# Reviewing minibinder mutations against selenide, water dikinase

The target is selenide, water dikinase from Gammaproteobacteria, the enzyme that makes selenophosphate. The sequence used here may cover only one domain.

Target sequence: MLLLKQMCQLNKPGAEFAQVNGVTAMTDVTGFGLLGHLSEICQGSGVQANIWFDSVPKLPDVEKYIAEGCVPGGTQRNYDSYGHLVGSLTDLQRKLLCDPQTSGGLLIAVLPESEQQVQAIAERYQITLTAIGELIEPKQDRALIEVC

Starting minibinder, 70 residues: ELVARAYYDEDDGSLLFLNGMEDKKRRRRLYIPFIDSSSLLPYIRSNFKRRRIRRRGRRVWEFERVRERQ

Folding the sequences together gives this model.
Amino acid sequence: MLLLKQMCQLNKPGAEFAQVNGVTAMTDVTGFGLLGHLSEICQGSGVQANIWFDSVPKLPDVEKYIAEGCVPGGTQRNYDSYGHLVGSLTDLQRKLLCDPQTSGGLLIAVLPESEQQVQAIAERYQITLTAIGELIEPKQDRALIEVC
Amino acid sequence: ELVARAYYDEDDGSLLFLNGMEDKKRRRRLYIPFIDSSSLLPYIRSNFKRRRIRRRGRRVWEFERVRERQ
Repeated sequence: MLLLKQMCQLNKPGAEFAQVNGVTAMTDVTGFGLLGHLSEICQGSGVQANIWFDSVPKLPDVEKYIAEGCVPGGTQRNYDSYGHLVGSLTDLQRKLLCDPQTSGGLLIAVLPESEQQVQAIAERYQITLTAIGELIEPKQDRALIEVC
Repeated sequence: ELVARAYYDEDDGSLLFLNGMEDKKRRRRLYIPFIDSSSLLPYIRSNFKRRRIRRRGRRVWEFERVRERQ
């Protein structure tokens, strides 16, 4: 068990990100999966998104899920809820991006002028930030979320 | 005047923070640090000035912070 001081330090990055003016959205990625939580940001804010699948970090327990044959129900239930908002997905993309138990972390959206400040915060907490996609102006001839 | 808002859903524990998403033409980069986000709600509760319970078939708390004018 971590000491209280260590737990407070582990919790501070989210609060510091929230204080950056150019951090425009944040949400926990939990049981609804990455695409589910992203779709809520997009629909709530009237924007669209691109996700760069090869840039999405390996989520905790992915190999465990594959080994156990887990969760066609949970992943499928998630996909049934928001899949109509998402462009074409491979089976691997769907399993990784909709899976309730391979998701994790804090999804954040950052304006270009604040990316350096966000990276500086992450560096102080020894967190590696690699861009996984972008929010963009809505267009008529595409899905709400496209995975490339 | 920009208004930062957060929504906390008591039924599933989800937290959504929004700050300046009104300009839909601005590109924004997405990141997903694998960090524990459990401190975000306490930060919002301590630093946001107004709260209300909003019901749309769910128990959702709405928080608001008014940013200073420039």

The site spans the target's β-strands and the helices and loops beside them. The binder's second strand runs along target T24 to T27, while its third strand and the following loop form backbone hydrogen bonds within target L106 to V110 and I132 to L135. A binder helix meets the target helix bearing A15, A18 and Q19.

All structures are computed, and each change in binding is a prediction model's assessment of the interface, not a measurement. Every variant is compared with the parent sequence, the best design so far, and its mutations are kept only if it does better.

## K24R

Binder K24 sits in a loop against target G46 and V47. With arginine here, the variant is level with the parent sequence in silico. R24 touches the same residues, suggesting that either long, basic side chain serves.

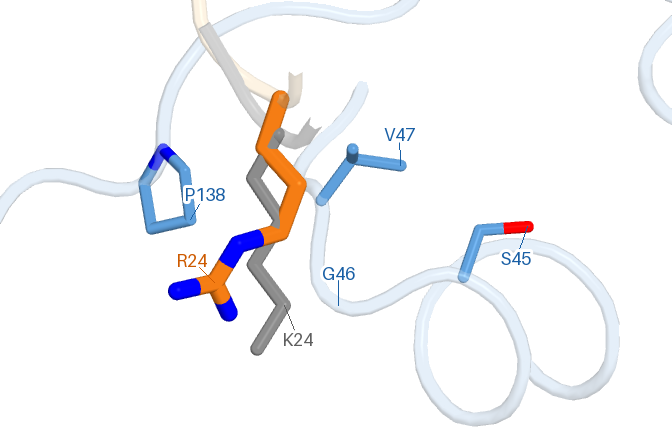
K24R beside target S45, G46, V47 and P138, with the old side chain in gray, the new one in orange and target residues in blue. In every panel, a dashed line is a polar contact in that particular model; only those that persist from model to model count as bonds in the text.

## K25F + Y31K

Binder loop residue K25 touches target E137. Y31, in the binder's third strand, lies against target I108, V110, L129, T130 and A131, and hydrogen-bonds to E115 and the I108 backbone.

The pair underperforms severely in silico, and no reliable bound arrangement emerges. Placing a charge in tyrosine's largely nonpolar surroundings is a plausible cause, though this variant cannot separate the two mutations.

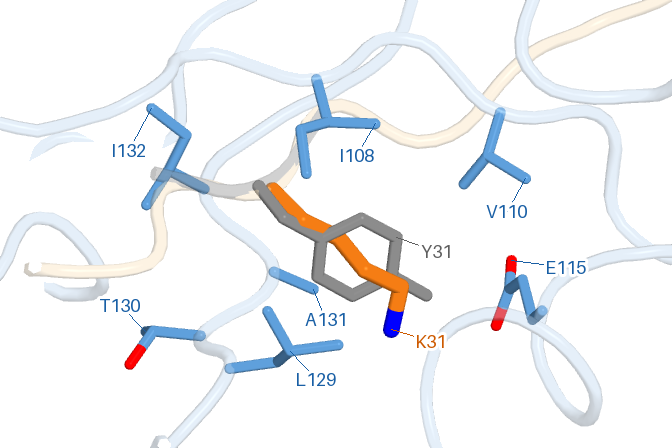
Y31K with target I108, V110, E115 and L129 to I132.

## R28K

On the binder's third strand, R28 contacts target V110, L111 and L135, with hydrogen bonds to T24 and the L135 backbone. Lysine leaves predicted binding essentially unchanged. It keeps the packing and backbone bond but touches T24 without a hydrogen bond, so that bond appears dispensable.

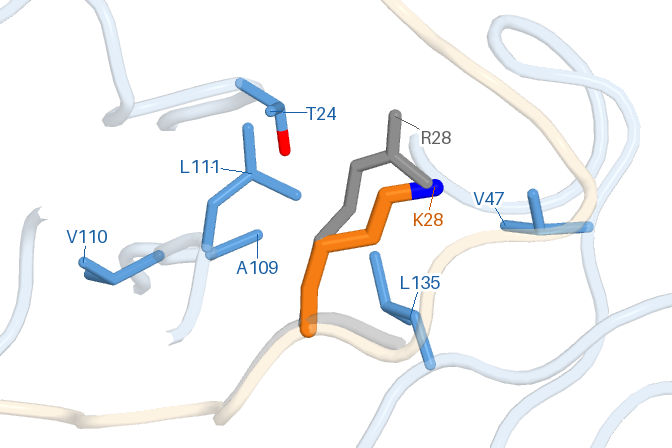
R28K among target T24, V110, L111 and L135.

## I32V

Binder I32 follows the third strand and nestles among target V29, P57, G105, L107 and I132. The valine variant matches the parent sequence in silico. One carbon smaller, it retains P57, L107 and I132, which may be all the nonpolar contact this position needs.

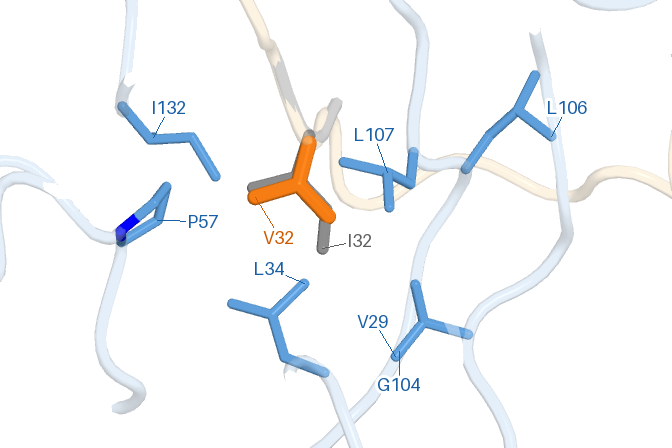
I32V near target V29, P57, L107 and I132.

## K25M

This mutation removes the charge of binder K25, which rests against target E137. Computed performance hardly moves. Methionine still touches E137, suggesting that charge attraction contributes little here.

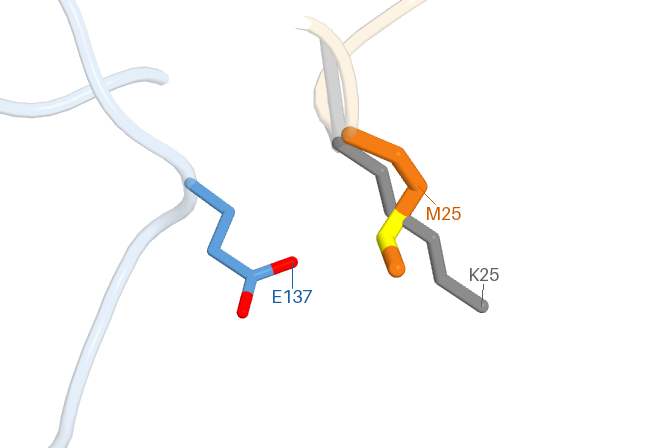
K25M beside target E137.

## R29F

In the binder's third strand, R29 lies against target W52 and E115 and shares a backbone hydrogen bond with V110. The variant underperforms by a wide margin in silico. The binder cannot be placed with confidence, so there are no new contacts to interpret. A rigid, neutral ring may be a poor substitute for a flexible cation beside tryptophan and glutamate.

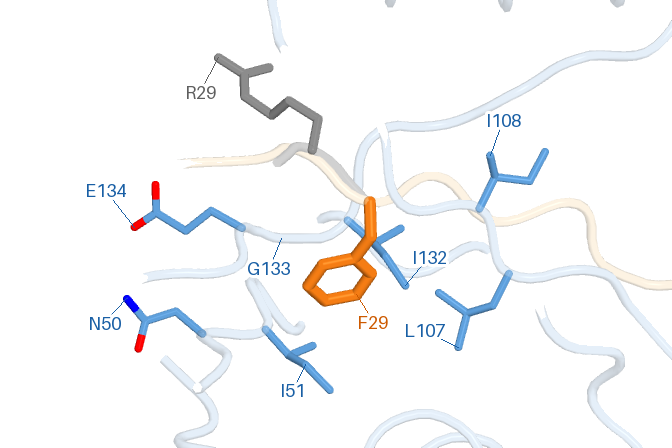
R29F with target N50, I51, L107, I108 and I132 to E134.

## Y43A

Y43 projects from the binder helix onto target A15, A18 and Q19. Cutting it back to alanine makes the design underperform heavily in silico. A43 has no stable target contact and, among other shifts, binder F17 loses target A18 and binder L18 loses target A25. A methyl group probably cannot span the gap between the helices.

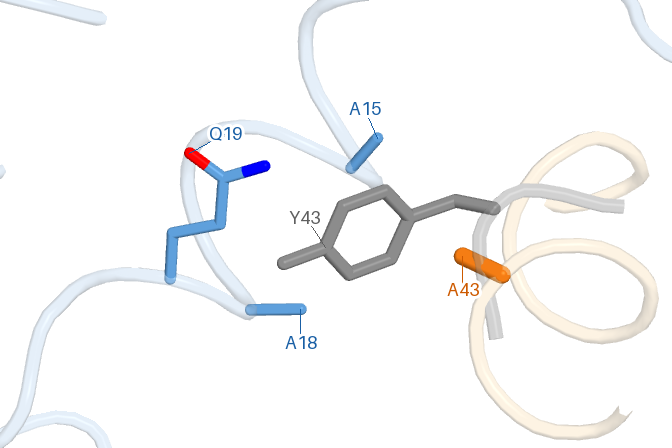
Y43A opposite target A15, A18 and Q19.

## Y43N

Here a small polar amide replaces the binder ring that covers target A15, A18 and Q19. In silico, the variant falls far below the parent sequence. N43 only grazes target M7 and A15, and new contacts from binder R55 and R56 to target E40 do not compensate. Polarity seems no replacement for the ring's broad surface.

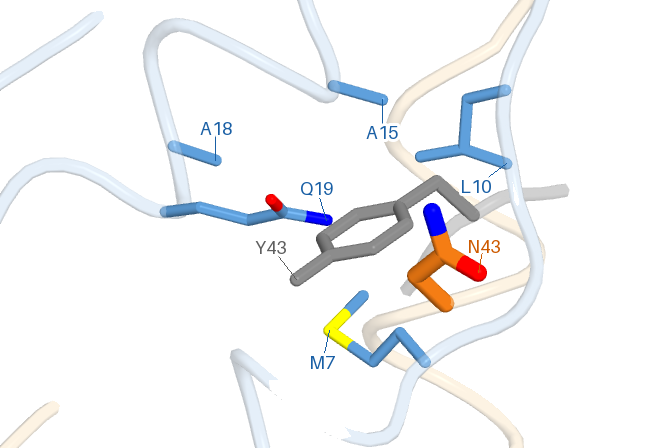
Y43N with target M7, L10, A15, A18 and Q19.

## P33W

Binder loop residue P33 fits against target I108 and L129 and forms a backbone hydrogen bond with L106. Tryptophan underperforms markedly in silico.

W33 keeps the bond but contacts target P13, L106 and I127 instead. Its binder neighbours shift too, with Y31 losing its packing against target I108 and I32 losing target V29. The bulky ring, or the loss of proline's rigidity, likely disturbs the fit of this segment.

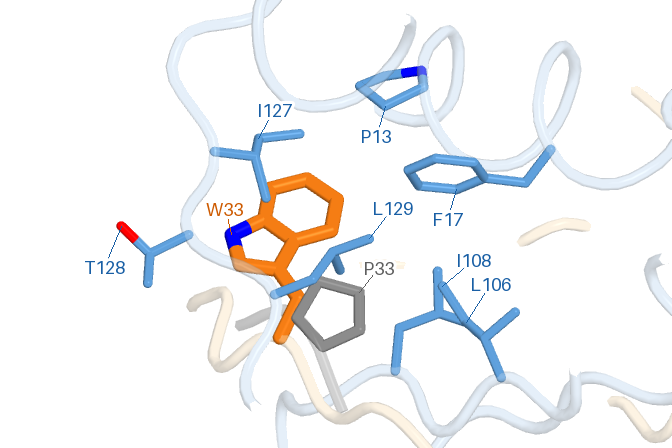
P33W among target P13, L106, I108, I127 and L129.

## L16A + N19D

L16, on the binder's second strand, touches target I41. Binder N19, in the next loop, hydrogen-bonds to the backbones of target N21, V23 and T24. Together the mutations cause a large drop in predicted binding.

A16 touches target T27 instead, and D19 retains only the backbone bond to T24. Aspartate lacks asparagine's side-chain hydrogen-bond donor, which could explain the result, but the lost leucine packing may also contribute.

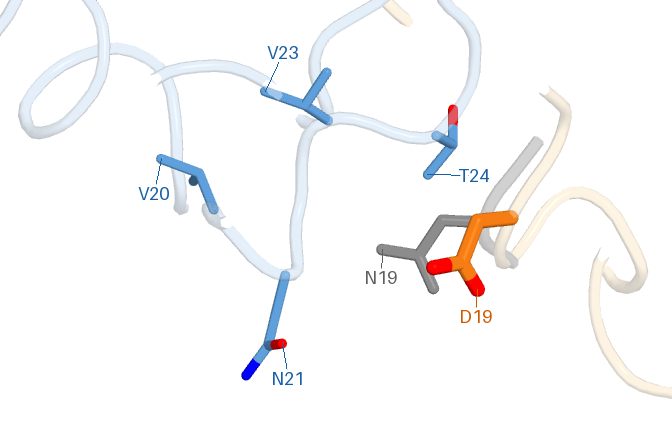
N19D beside target V20, N21, V23 and T24.

## F34Y + R65F

Binder loop residue F34 rests on target P57 and L59, while R65, in the binder's fifth strand, just brushes target A18. This variant underperforms in silico. Y34 makes only glancing contact with target G104 and G105, and F65 has no consistent partner. Neither ring appears to find useful packing, and either mutation could be responsible.

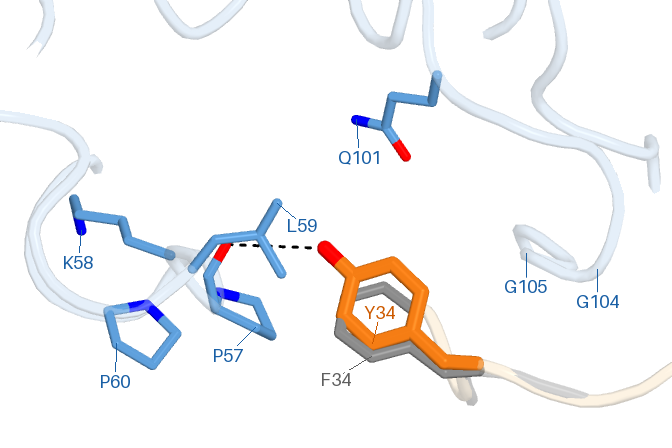
F34Y near target P57, L59, G104 and G105.

## L16F + L40V

Binder L16 contacts target I41, and L40 in the binder helix contacts target M26. Enlarging the first and shortening the second gives a variant that underperforms in silico. F16 reaches target E40 and I41, and V40 reaches G14 and M26, but binder F17 loses target A18. The altered shapes may unsettle nearby packing, though their separate effects are unknown.

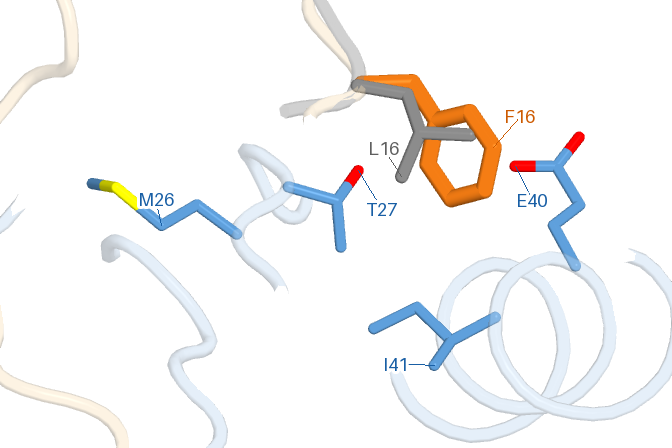
L16F with target M26, T27, E40 and I41.

## Y43R

Arginine takes the place of binder Y43, the helix residue facing target A15, A18 and Q19. Predicted binding falls steeply. R43 holds no lasting contact, binder L40 leaves target M26, and binder N19 loses its bond to target N21. Length alone seems insufficient, perhaps because a flexible, charged side chain suits this alanine-rich patch poorly.

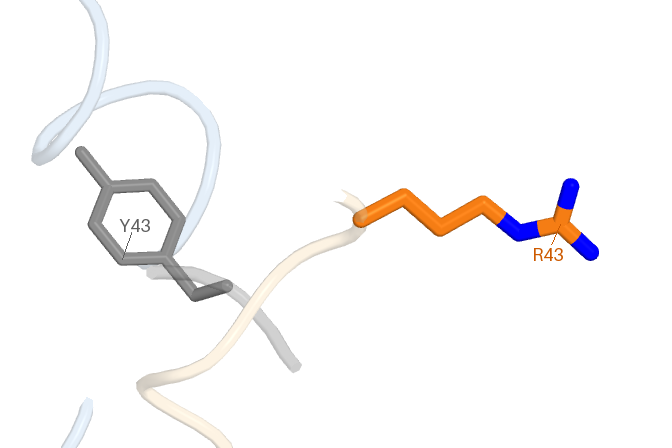
Y43R with the old binder overlaid on the new pose, where no target residue is close enough to be drawn.

## Y31I

Binder Y31 covers target I108, V110 and L129 to A131 and hydrogen-bonds to E115. The isoleucine variant greatly underperforms in silico and yields no dependable model of the complex. Nonpolar character is apparently not enough, and the position may need tyrosine's ring, its hydroxyl or both.

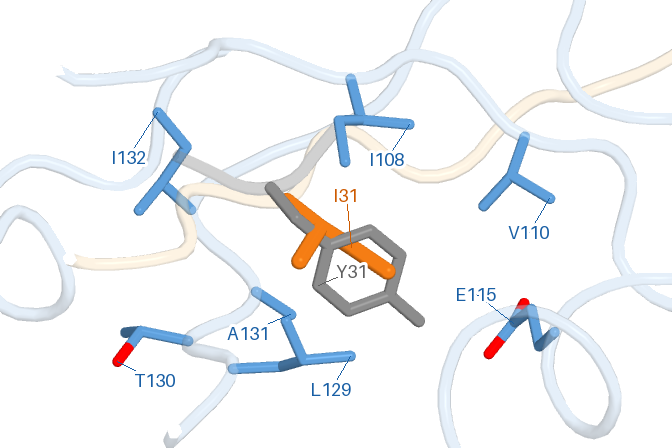
Y31I with target I108, V110, E115 and L129 to I132.

## F34D + Y43W

Binder F34 lies on target P57 and L59, and binder Y43 on target A15, A18 and Q19. The combination outperforms the parent sequence in silico, and both mutations are carried forward.

D34 merely skims target G105, while W43 keeps tyrosine's partners. A broader aromatic ring may cover the target helix better, consistent with the losses for alanine, asparagine and arginine. Neither mutation is tested alone, however, so the gain cannot be assigned to one.

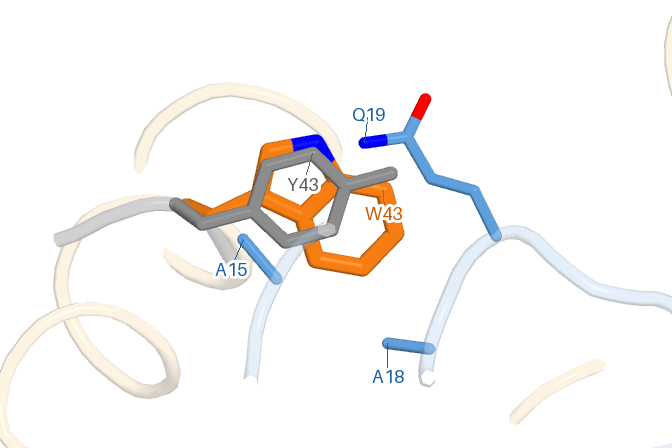
Y43W opposite target A15, A18 and Q19.

## R28T

In the updated parent sequence, binder R28 contacts target A109, V110, L111 and L135 and bonds to the L135 backbone. Threonine outperforms it in silico and joins the parent sequence.

T28 preserves all these contacts. Nearby, binder E22 takes over from M21 against target T24 and S45, adding a hydrogen bond to T24. Since lysine makes no difference in the earlier background, the benefit may come from threonine's preference for strands or from the room it leaves for that loop.

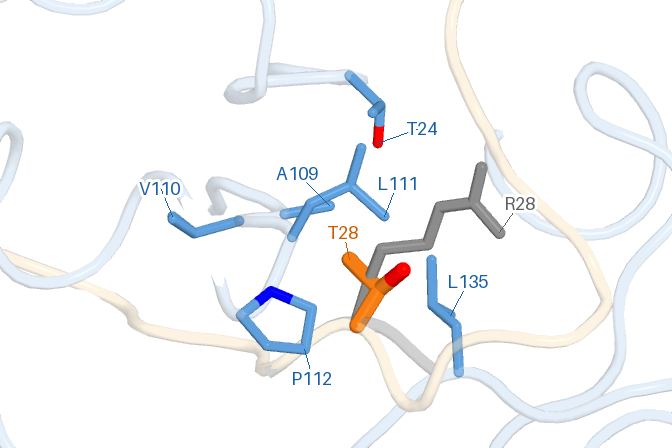
R28T among target T24, A109, V110, L111 and L135.

## What this target wants from a binder

The best design overall carries R28T + F34D + Y43W. It outperforms the starting design in silico, and its interface is predicted with confidence.

Final sequence: ELVARAYYDEDDGSLLFLNGMEDKKRRTRLYIPDIDSSSLLPWIRSNFKRRRIRRRGRRVWEFERVRERQ

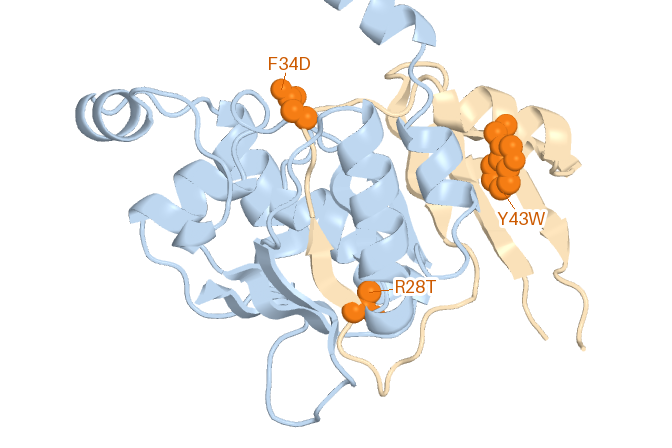
The final complex, with the target in pale blue, the binder in pale orange and the R28T, F34D and Y43W side chains as orange spheres.

The predictions favor keeping the backbone pairing of binder residues 28 to 33, with compact threonine at 28, arginine at 29, tyrosine at 31 and proline at 33. Binder F17, L30 and I35 also pack against the target but are untested. On the binder helix, the predictions favor a large aromatic residue at 43, facing target A15, A18 and Q19. They also lean toward retaining binder L16, N19 and L40, although that evidence comes only from paired mutations.

The modelled binder tolerates arginine at 24, methionine at 25 and valine at 32, and it can do without the ring at 34, at least with D34 alongside W43. The changes to avoid, according to the predictions, are phenylalanine at 29, tryptophan at 33 and loss of the aromatic ring at 31 or 43.